# A nanobody against a bacterial virulence factor domain

The surface this nanobody covers on its target, a bacterial virulence factor domain-containing protein, is built from helices, a short loop and neighboring strands. It offers aromatic and aliphatic side chains among polar and acidic ones, along with exposed backbone.

Target sequence: MAHYQVLYWDDIPTQVKAWDEFDEAKVQLDPVFMERVDARAQKEGKIDSASYLGAFKWSDPQEREGEADDVADELKLELEAKYL

Starting nanobody: QVQLQESGGGLVAAGGSLRLSCAASGNISSIIFVGWYRQAPGKERELVASIVRGRYTYYADSVKGRFTISRDNAKNTVYLAMASLKPEDTAVYYCAAISLDDIVTGNPNLLDWSYWGQGTQVTVSS

The two are predicted to dock like this:
């Protein structure tokens, strides 16, 4: 059983963090997601450091069966499939 | 791990100019924020200027129009060009960086979750 959180910039996922009793894993999503963040930030005028960084937030923790590294990899693929 | 090395500080007369450099090394591919902070004797460390993803800049009101932050991607170096320096700009200047891998839930204070350099002294004589 692993716990996980997804780092969003507003509603755009960028990174997954997962952990269990023994390990923690972090994976970044495909670079296109940060490109989308930058494009949205420009369009919405969130172009100073405080506005840009302030839009990052972690989701509430959730649980999934599996080890931390497998769960992080699975979620990365799922989020990429959903949004690419 | 990210390591930061500041350089370019020194003694300069009021009205003069300096350029500070912050060279980054280590696992730098995920760095999204670089900021210059300063701390004068007896004062708290304050954010002076920052740049996010090499594009989005911020300046404190006290330095707008006089300081310019920029990034050289080829050298992994961020610069702070300081012009029209005043005695009030005298401080130790620190660079700090935040990596996407290291954005942490909890305390939102950037000082608590940044990588830091050791600082470079800037002294502006009247």
């Amino acid at each position: 059983m692993a716990h996980y959180q997804v780092l969003y910039w507003d509603d755009i996922p960028t990174q997954v963090k997962a952990w269990d009793e023994f390990d923690e894993a972090k994976v970044q999503l495909d670079p296109v997601f940060m490109e989308r963040v930058d494009a949205r930030a420009q369009k919405e005028g969130k172009i100073d450091s405080a506005s840009y960084l302030g839009a990052f937030k972690w989701s509430d923790p959730q649980e999934r069966e599996g080890e931390a590294d497998d769960v992080a990899d699975e979620l990365k693929l799922e989020l990429e499939a959903k949004y690419l | 791990q990210v390591q930061l090395q500041e350089s370019g500080g020194g003694l300069v007369a009021a009205g003069g100019s300096l350029r500070l450099s912050c060279a980054a090394s280590g696992n730098i591919s995920s760095i999204i924020f670089v900021g210059w902070y300063r701390q004068a004797p007896g004062k708290e460390r304050e954010l002076v200027a920052s740049i996010v993803r090499g594009r989005y800049t911020y300046y404190a009101d006290s330095v707008k129009g006089r300081f310019t932050i920029s990034r050289d991607n080829a050298k992994n170096t961020v610069y702070l060009a300081m012009a029209s320096l005043k005695p009030e700009d005298t401080a130790v200047y620190y660079c700090a960086a935040i990596s996407l891998d290291d954005i942490v839930t909890g305390n939102p204070n950037l000082l608590d979750w940044s990588y830091w350099g050791q600082g470079t002294q800037v002294t502006v004589s009247s």

Residues are numbered sequentially along each chain, without an antibody numbering scheme. None of these nanobodies has been made or assayed, so all structures and binding effects are predictions.

At the start, the binder's CDR2 loop lies against the target's helices around Asp38 and Tyr52, CDR1 reaches Gln28, Ser49, Leu53 and Phe56, and CDR3 runs along the strands. Each step alters the working design, the best one so far, and is compared with it. Changes always refer to binder residues.

## The helical face and its neighboring strands

Step 1, S50T + R53Q, is predicted to weaken binding. Both positions lie in CDR2, where the binder's Ser50 hydrogen-bonds to target Ser49, and its Arg53 rests against target Met34 and Tyr52 while forming a salt bridge with Asp38. Glutamine cannot supply that charge, but the variant has no reliable placement on the target, and either change could be responsible. The starting design stays.

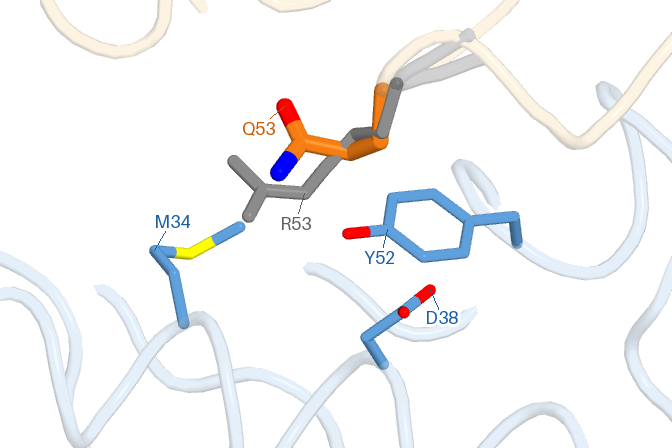
R53Q beside target Met34, Asp38 and Tyr52, with the old side chain in gray, the new one in orange and target residues in blue. Throughout, dashed lines are the polar contacts of just the one model drawn; the text follows the consensus of the predictions, so the two can differ.

In step 2, F33L + L100T also weakens predicted binding and is dropped. The binder's Phe33, in CDR1, covers target Ser49 and Leu53. Its Leu100, in CDR3, nestles against target Leu7, Gln28 and Phe56, with a backbone hydrogen bond to Gln15. Both replacements offer less nonpolar surface, but the new complex is too uncertain to show which matters.

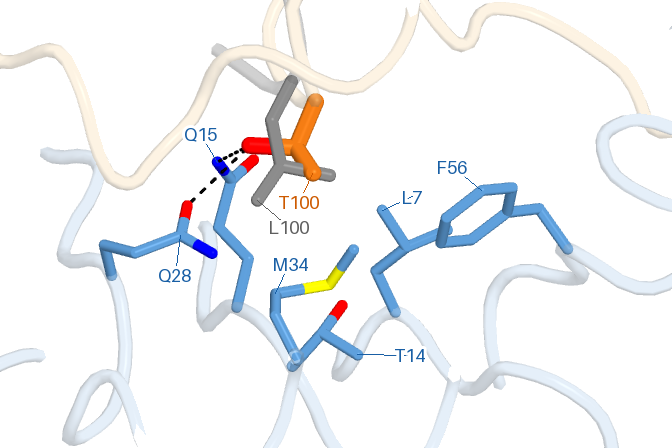
L100T among target Leu7, Gln15, Gln28 and Phe56.

Step 3 makes the single change Y56R, which is predicted to weaken binding. The binder's Tyr56, in CDR2, lies against target Asp38, Ile47 and Tyr52 and hydrogen-bonds to the Asp38 backbone. With arginine, no dependable binding arrangement emerges. This partly nonpolar site seems to suit a ring better than a flexible cation, even with an acid nearby, and tyrosine stays.

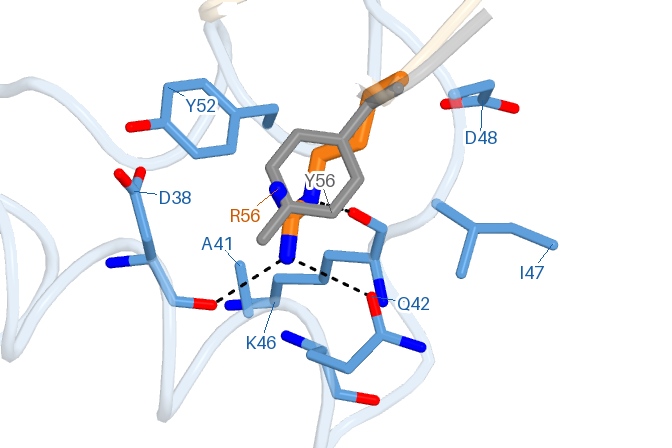
Y56R near target Asp38, Ile47 and Tyr52.

With F33G + D102Y in step 4, predicted binding is essentially unchanged. Glycine gives up the ring's contacts with target Ser49 and Leu53, while CDR3 position 102 only grazes target Lys26 with either side chain. Elsewhere, binder Arg55 loses its salt bridge to target Asp38, and binder Thr57 gains a backbone hydrogen bond with target Ser49. Such shifts may offset each other, and the ring at 33 appears dispensable. Neither change is kept.

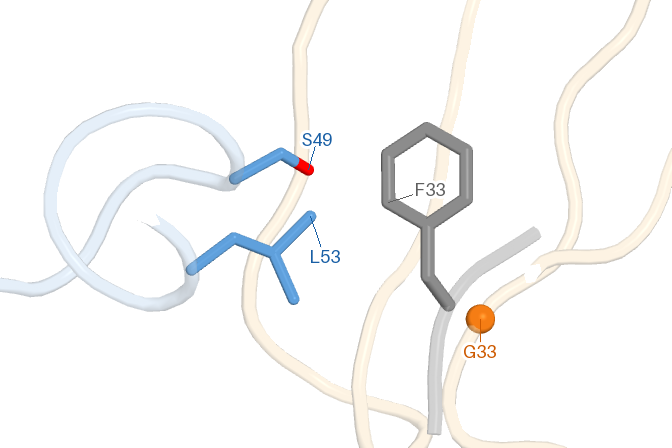
F33G opposite target Ser49 and Leu53.

Step 5, R53E, is predicted to weaken binding greatly. It puts a negative charge where the binder's arginine pairs with target Asp38, and the nanobody no longer docks convincingly. A lost salt bridge and repulsion between acids are the likely causes. Arg53 stays.

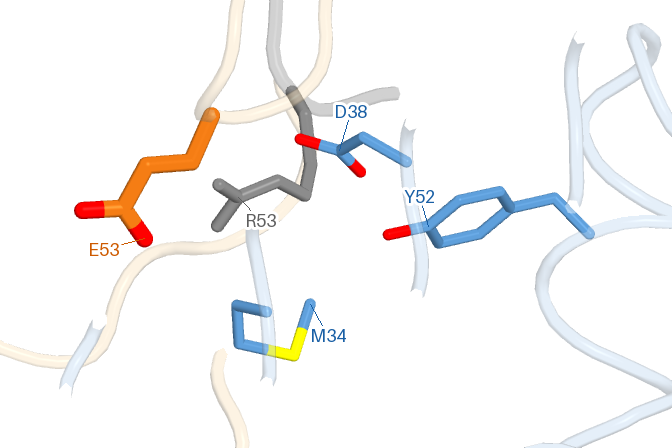
R53E with target Met34, Asp38 and Tyr52.

In step 6, Y58S is predicted to strengthen binding and enters the working design. The binder's Tyr58, in CDR2, only brushes target Ser49, and serine makes similarly faint contact with Asp48 and Ser49. Binder Ser50 and Tyr56 actually lose their hydrogen bonds to the target, so the contacts do not explain the gain.

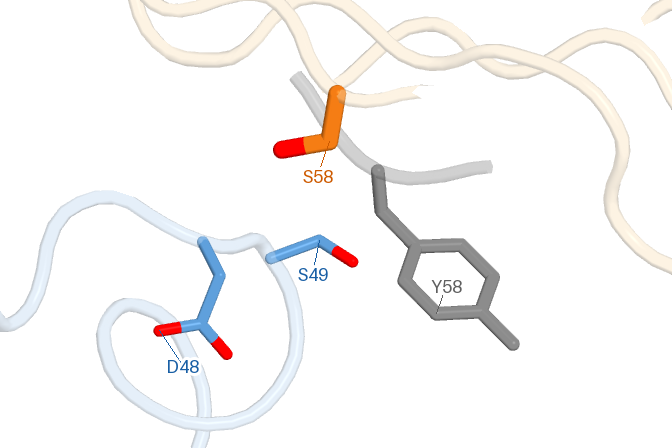
Y58S near target Asp48 and Ser49.

Step 7 combines S50T + L100G, and predicted binding weakens sharply. Binder Ser50 now hardly reaches target Ser49, whereas Leu100 fits among target Gln28, Met34 and Phe56. Glycine removes that side chain and loosens the loop, plausibly the greater cost, although the variant has no trustworthy structure and neither change is tried alone. The pair is discarded.

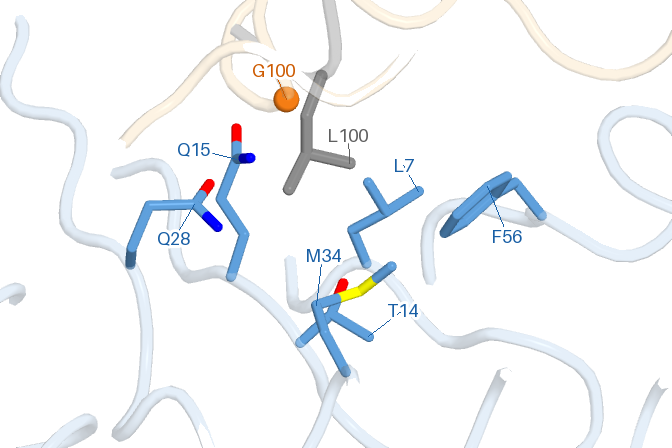
L100G among target Gln15, Gln28, Met34 and Phe56.

## Around the target's Asp38

R55Y, in step 8, is predicted to weaken binding and is not kept. In the working design this CDR2 arginine makes only glancing contact with target Asp38, as does the tyrosine. Direct contacts therefore say little, though a positive charge near the acid may help at a distance.

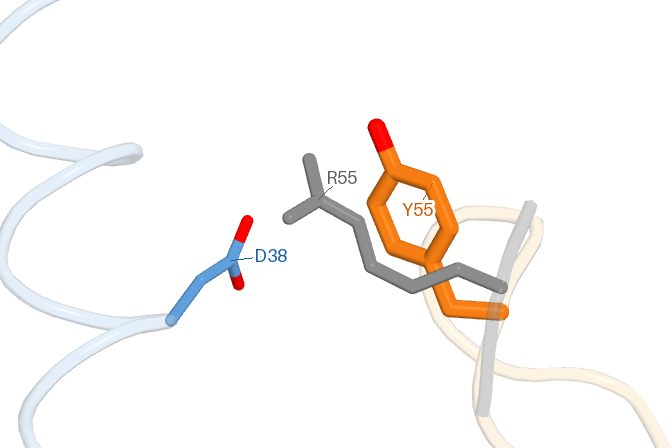
R55Y beside target Asp38.

Step 9, R53K + V104I, is predicted to weaken binding substantially. Lysine preserves the salt bridge to target Asp38 and the contact with Tyr52 but loses Met34. CDR3 position 104 stays at the fringe of target Trp58, and several CDR1 contacts disappear. Arginine's reach and flat guanidinium group may matter beyond its charge, although V104I could share the blame. Both changes are set aside.

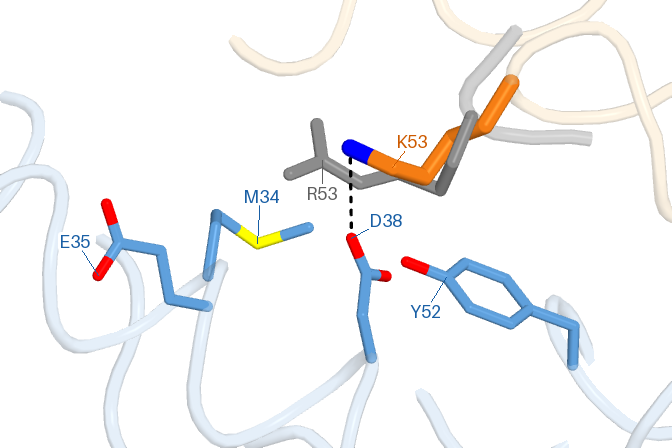
R53K with target Met34, Glu35, Asp38 and Tyr52.

For Y56F + G106P in step 10, the prediction is stronger binding. Without the hydroxyl, the ring at binder position 56 adds target Gln42 and Tyr52 to its contacts with Asp38 and Ile47, and binder Arg55 gains a hydrogen bond to Gln42. Proline sits lightly by target Phe56, Lys57 and Trp58 and may stiffen CDR3. Either change could contribute, and both are carried forward.

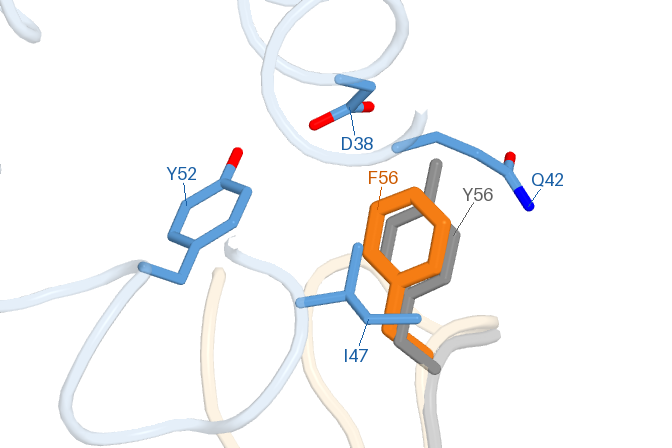
Y56F among target Asp38, Gln42, Ile47 and Tyr52.

## The nonpolar patch and the helical face

Step 11, I32M + D102Y, is predicted to weaken binding. The binder's Ile32, in CDR1, rests on target Leu53 and Phe56, whereas methionine leaves them and merely skims Met34. Position 102 remains peripheral, and binder Ser30 and Asp101 lose hydrogen bonds to target Gln28. The compact, branched isoleucine probably fits this patch better, and the working design stands.

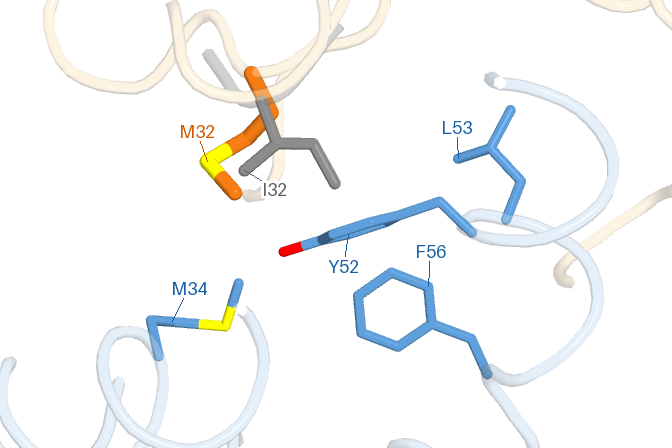
I32M near target Met34, Leu53 and Phe56.

A large weakening of predicted binding follows F56V + P106R in step 12. Valine is probably too short to span target Asp38, Gln42, Ile47 and Tyr52 as the binder's phenylalanine does, and arginine removes proline's constraint on CDR3. The modelled complex is too uncertain to separate these effects, and neither change is retained.

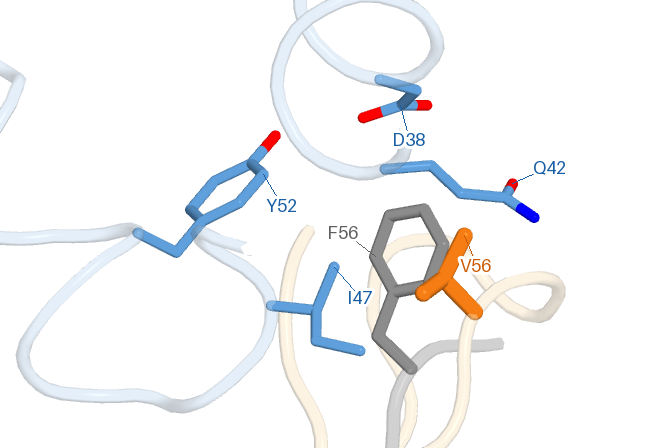
F56V facing target Asp38, Gln42, Ile47 and Tyr52.

In step 13, V52I + D101L is predicted to strengthen binding, and both join the working design. In CDR2, isoleucine touches target Ser49 and Tyr52 just as valine does. In CDR3, leucine keeps the backbone hydrogen bond to target Lys26 but gives up aspartate's bond to Gln28. Added nonpolar surface may help, but several other contacts are lost, and the gain has no clear structural explanation.

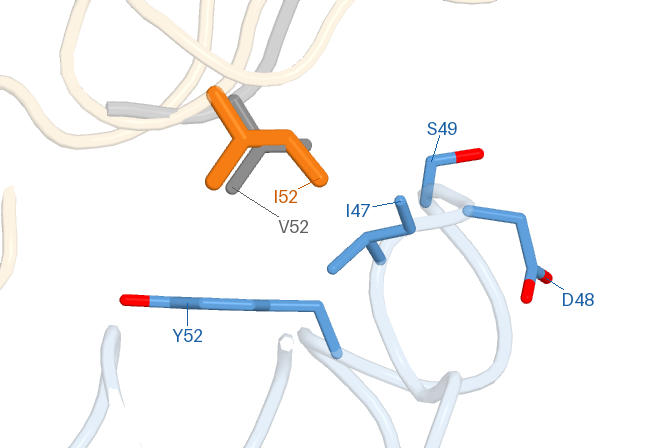
V52I beside target Ile47, Ser49 and Tyr52.

## CDR3 along the strands

Step 14, F33W + L100E, leaves predicted binding about the same. Tryptophan keeps the contacts with target Ser49 and Leu53 and adds a hydrogen bond to Ser49. Glutamate trades leucine's contacts with target Thr14, Gln28, Met34 and Phe56 for hydrogen bonds to Thr14 and Gln28, while the backbone bond to Gln15 persists. Polar bonds may thus compensate for lost packing here. The working design does not change.

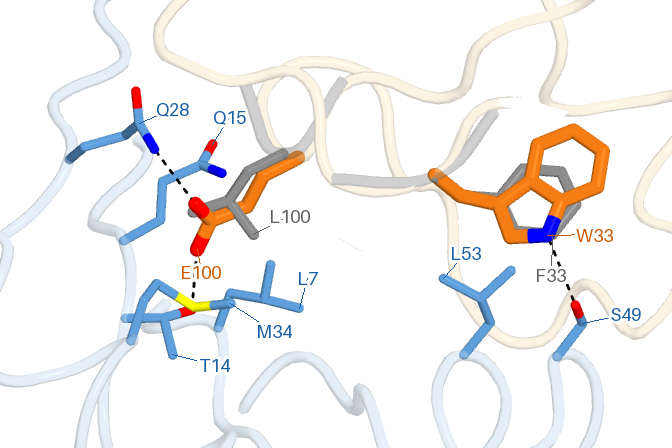
L100E and F33W with target Thr14, Gln15, Gln28, Ser49 and Leu53.

F33L + P106N, in step 15, is predicted to strengthen binding. Leucine largely withdraws from target Ser49 and Leu53. Where proline lies against target Phe56 and Trp58, asparagine contacts Lys57 and hydrogen-bonds to the Trp58 backbone. The binder's Asn107 also engages, touching Lys57 and bonding to the backbone of target Gly54 and Phe56. This pairing along the strand plausibly outweighs the contacts lost elsewhere, though the changes are not separated. Both are adopted.

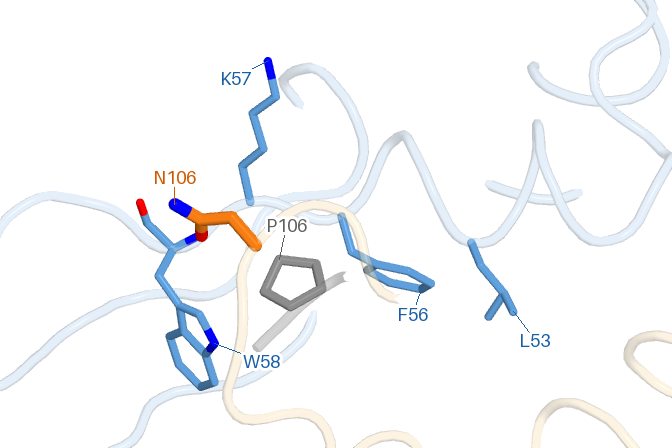
P106N alongside target Phe56, Lys57 and Trp58.

## CDR2 and CDR3 across the site

Step 16, F56Y + I98V, is predicted to weaken binding and is dropped. The restored hydroxyl at binder position 56 hydrogen-bonds to target Gln42, but the ring loses Tyr52. In CDR3, the smaller valine still touches target Leu53, as isoleucine does. A new hydrogen bond evidently does not guarantee a gain.

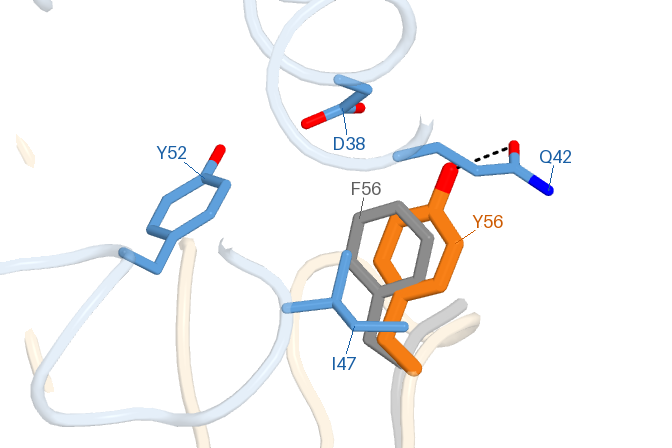
F56Y among target Asp38, Gln42, Ile47 and Tyr52.

Predicted binding also weakens with F56Y + N107P in step 17. Tyrosine bonds to target Gln42 and the Asp38 backbone, and again loses Tyr52. Proline has neither a backbone NH nor a side-chain amide, and the bonds from binder position 107 to target Gly54 and Phe56 vanish. Both losses may count, so phenylalanine and asparagine stay.

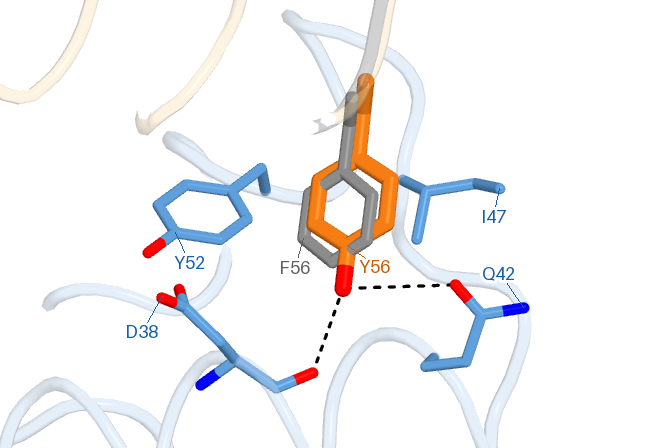
F56Y with target Asp38, Gln42, Ile47 and Tyr52.

In step 18, R53F + V104T is predicted to weaken binding. Phenylalanine holds no lasting contact where the binder's arginine meets target Met34 and Asp38, and binder Phe56 loses target Tyr52. Threonine remains marginal, near target Lys26 and Trp58. The missing salt bridge is the likelier cause, and the pair is not kept.

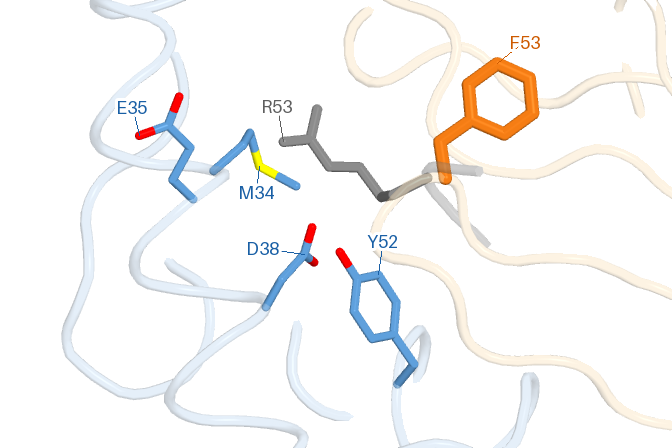
R53F near target Met34, Glu35, Asp38 and Tyr52.

## The whole interface

The best design is the one reached in step 15, carrying F33L + V52I + Y56F + Y58S + D101L + G106N relative to the start. It is predicted to bind much more strongly, and its interface is modelled with confidence.

Final nanobody: QVQLQESGGGLVAAGGSLRLSCAASGNISSIILVGWYRQAPGKERELVASIIRGRFTSYADSVKGRFTISRDNAKNTVYLAMASLKPEDTAVYYCAAISLLDIVTNNPNLLDWSYWGQGTQVTVSS

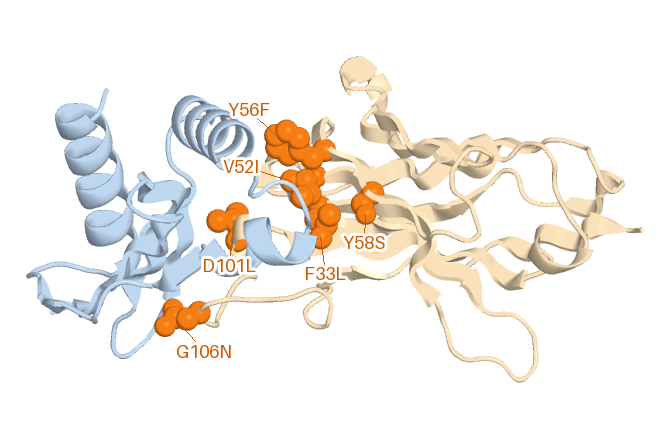
The final complex, with the target in pale blue, the binder in pale orange and side chains that differ from the start as orange spheres.

On the helical face, the predictions favor arginine at binder position 53, paired with target Asp38 and lying against Met34. Every variant that replaces it fares worse, even one with lysine. They also favor arginine at 55, isoleucine at 52 against target Tyr52, and phenylalanine at 56, spanning target Asp38, Gln42, Ile47 and Tyr52. Position 58 does better with serine than tyrosine, and position 33 needs no aromatic ring.

The target's Leu7, Leu53 and Phe56 are covered by nonpolar side chains, including the binder's Ile32, Ile98, Ile103 and Pro108. Binder position 100 appears to need a side chain long enough to pack or hydrogen-bond near target Thr14 and Gln28. Along the strands, the favored design bonds to the target through the backbone of Leu100 and Leu101 and through Asn106 and Asn107, although these preferences rest on paired changes.

The predictions argue most directly against an acid at binder position 53, arginine at 56 and tyrosine at 55. With less certainty, they also discourage methionine at 32, valine at 56, glycine or threonine at 100, and proline at 107.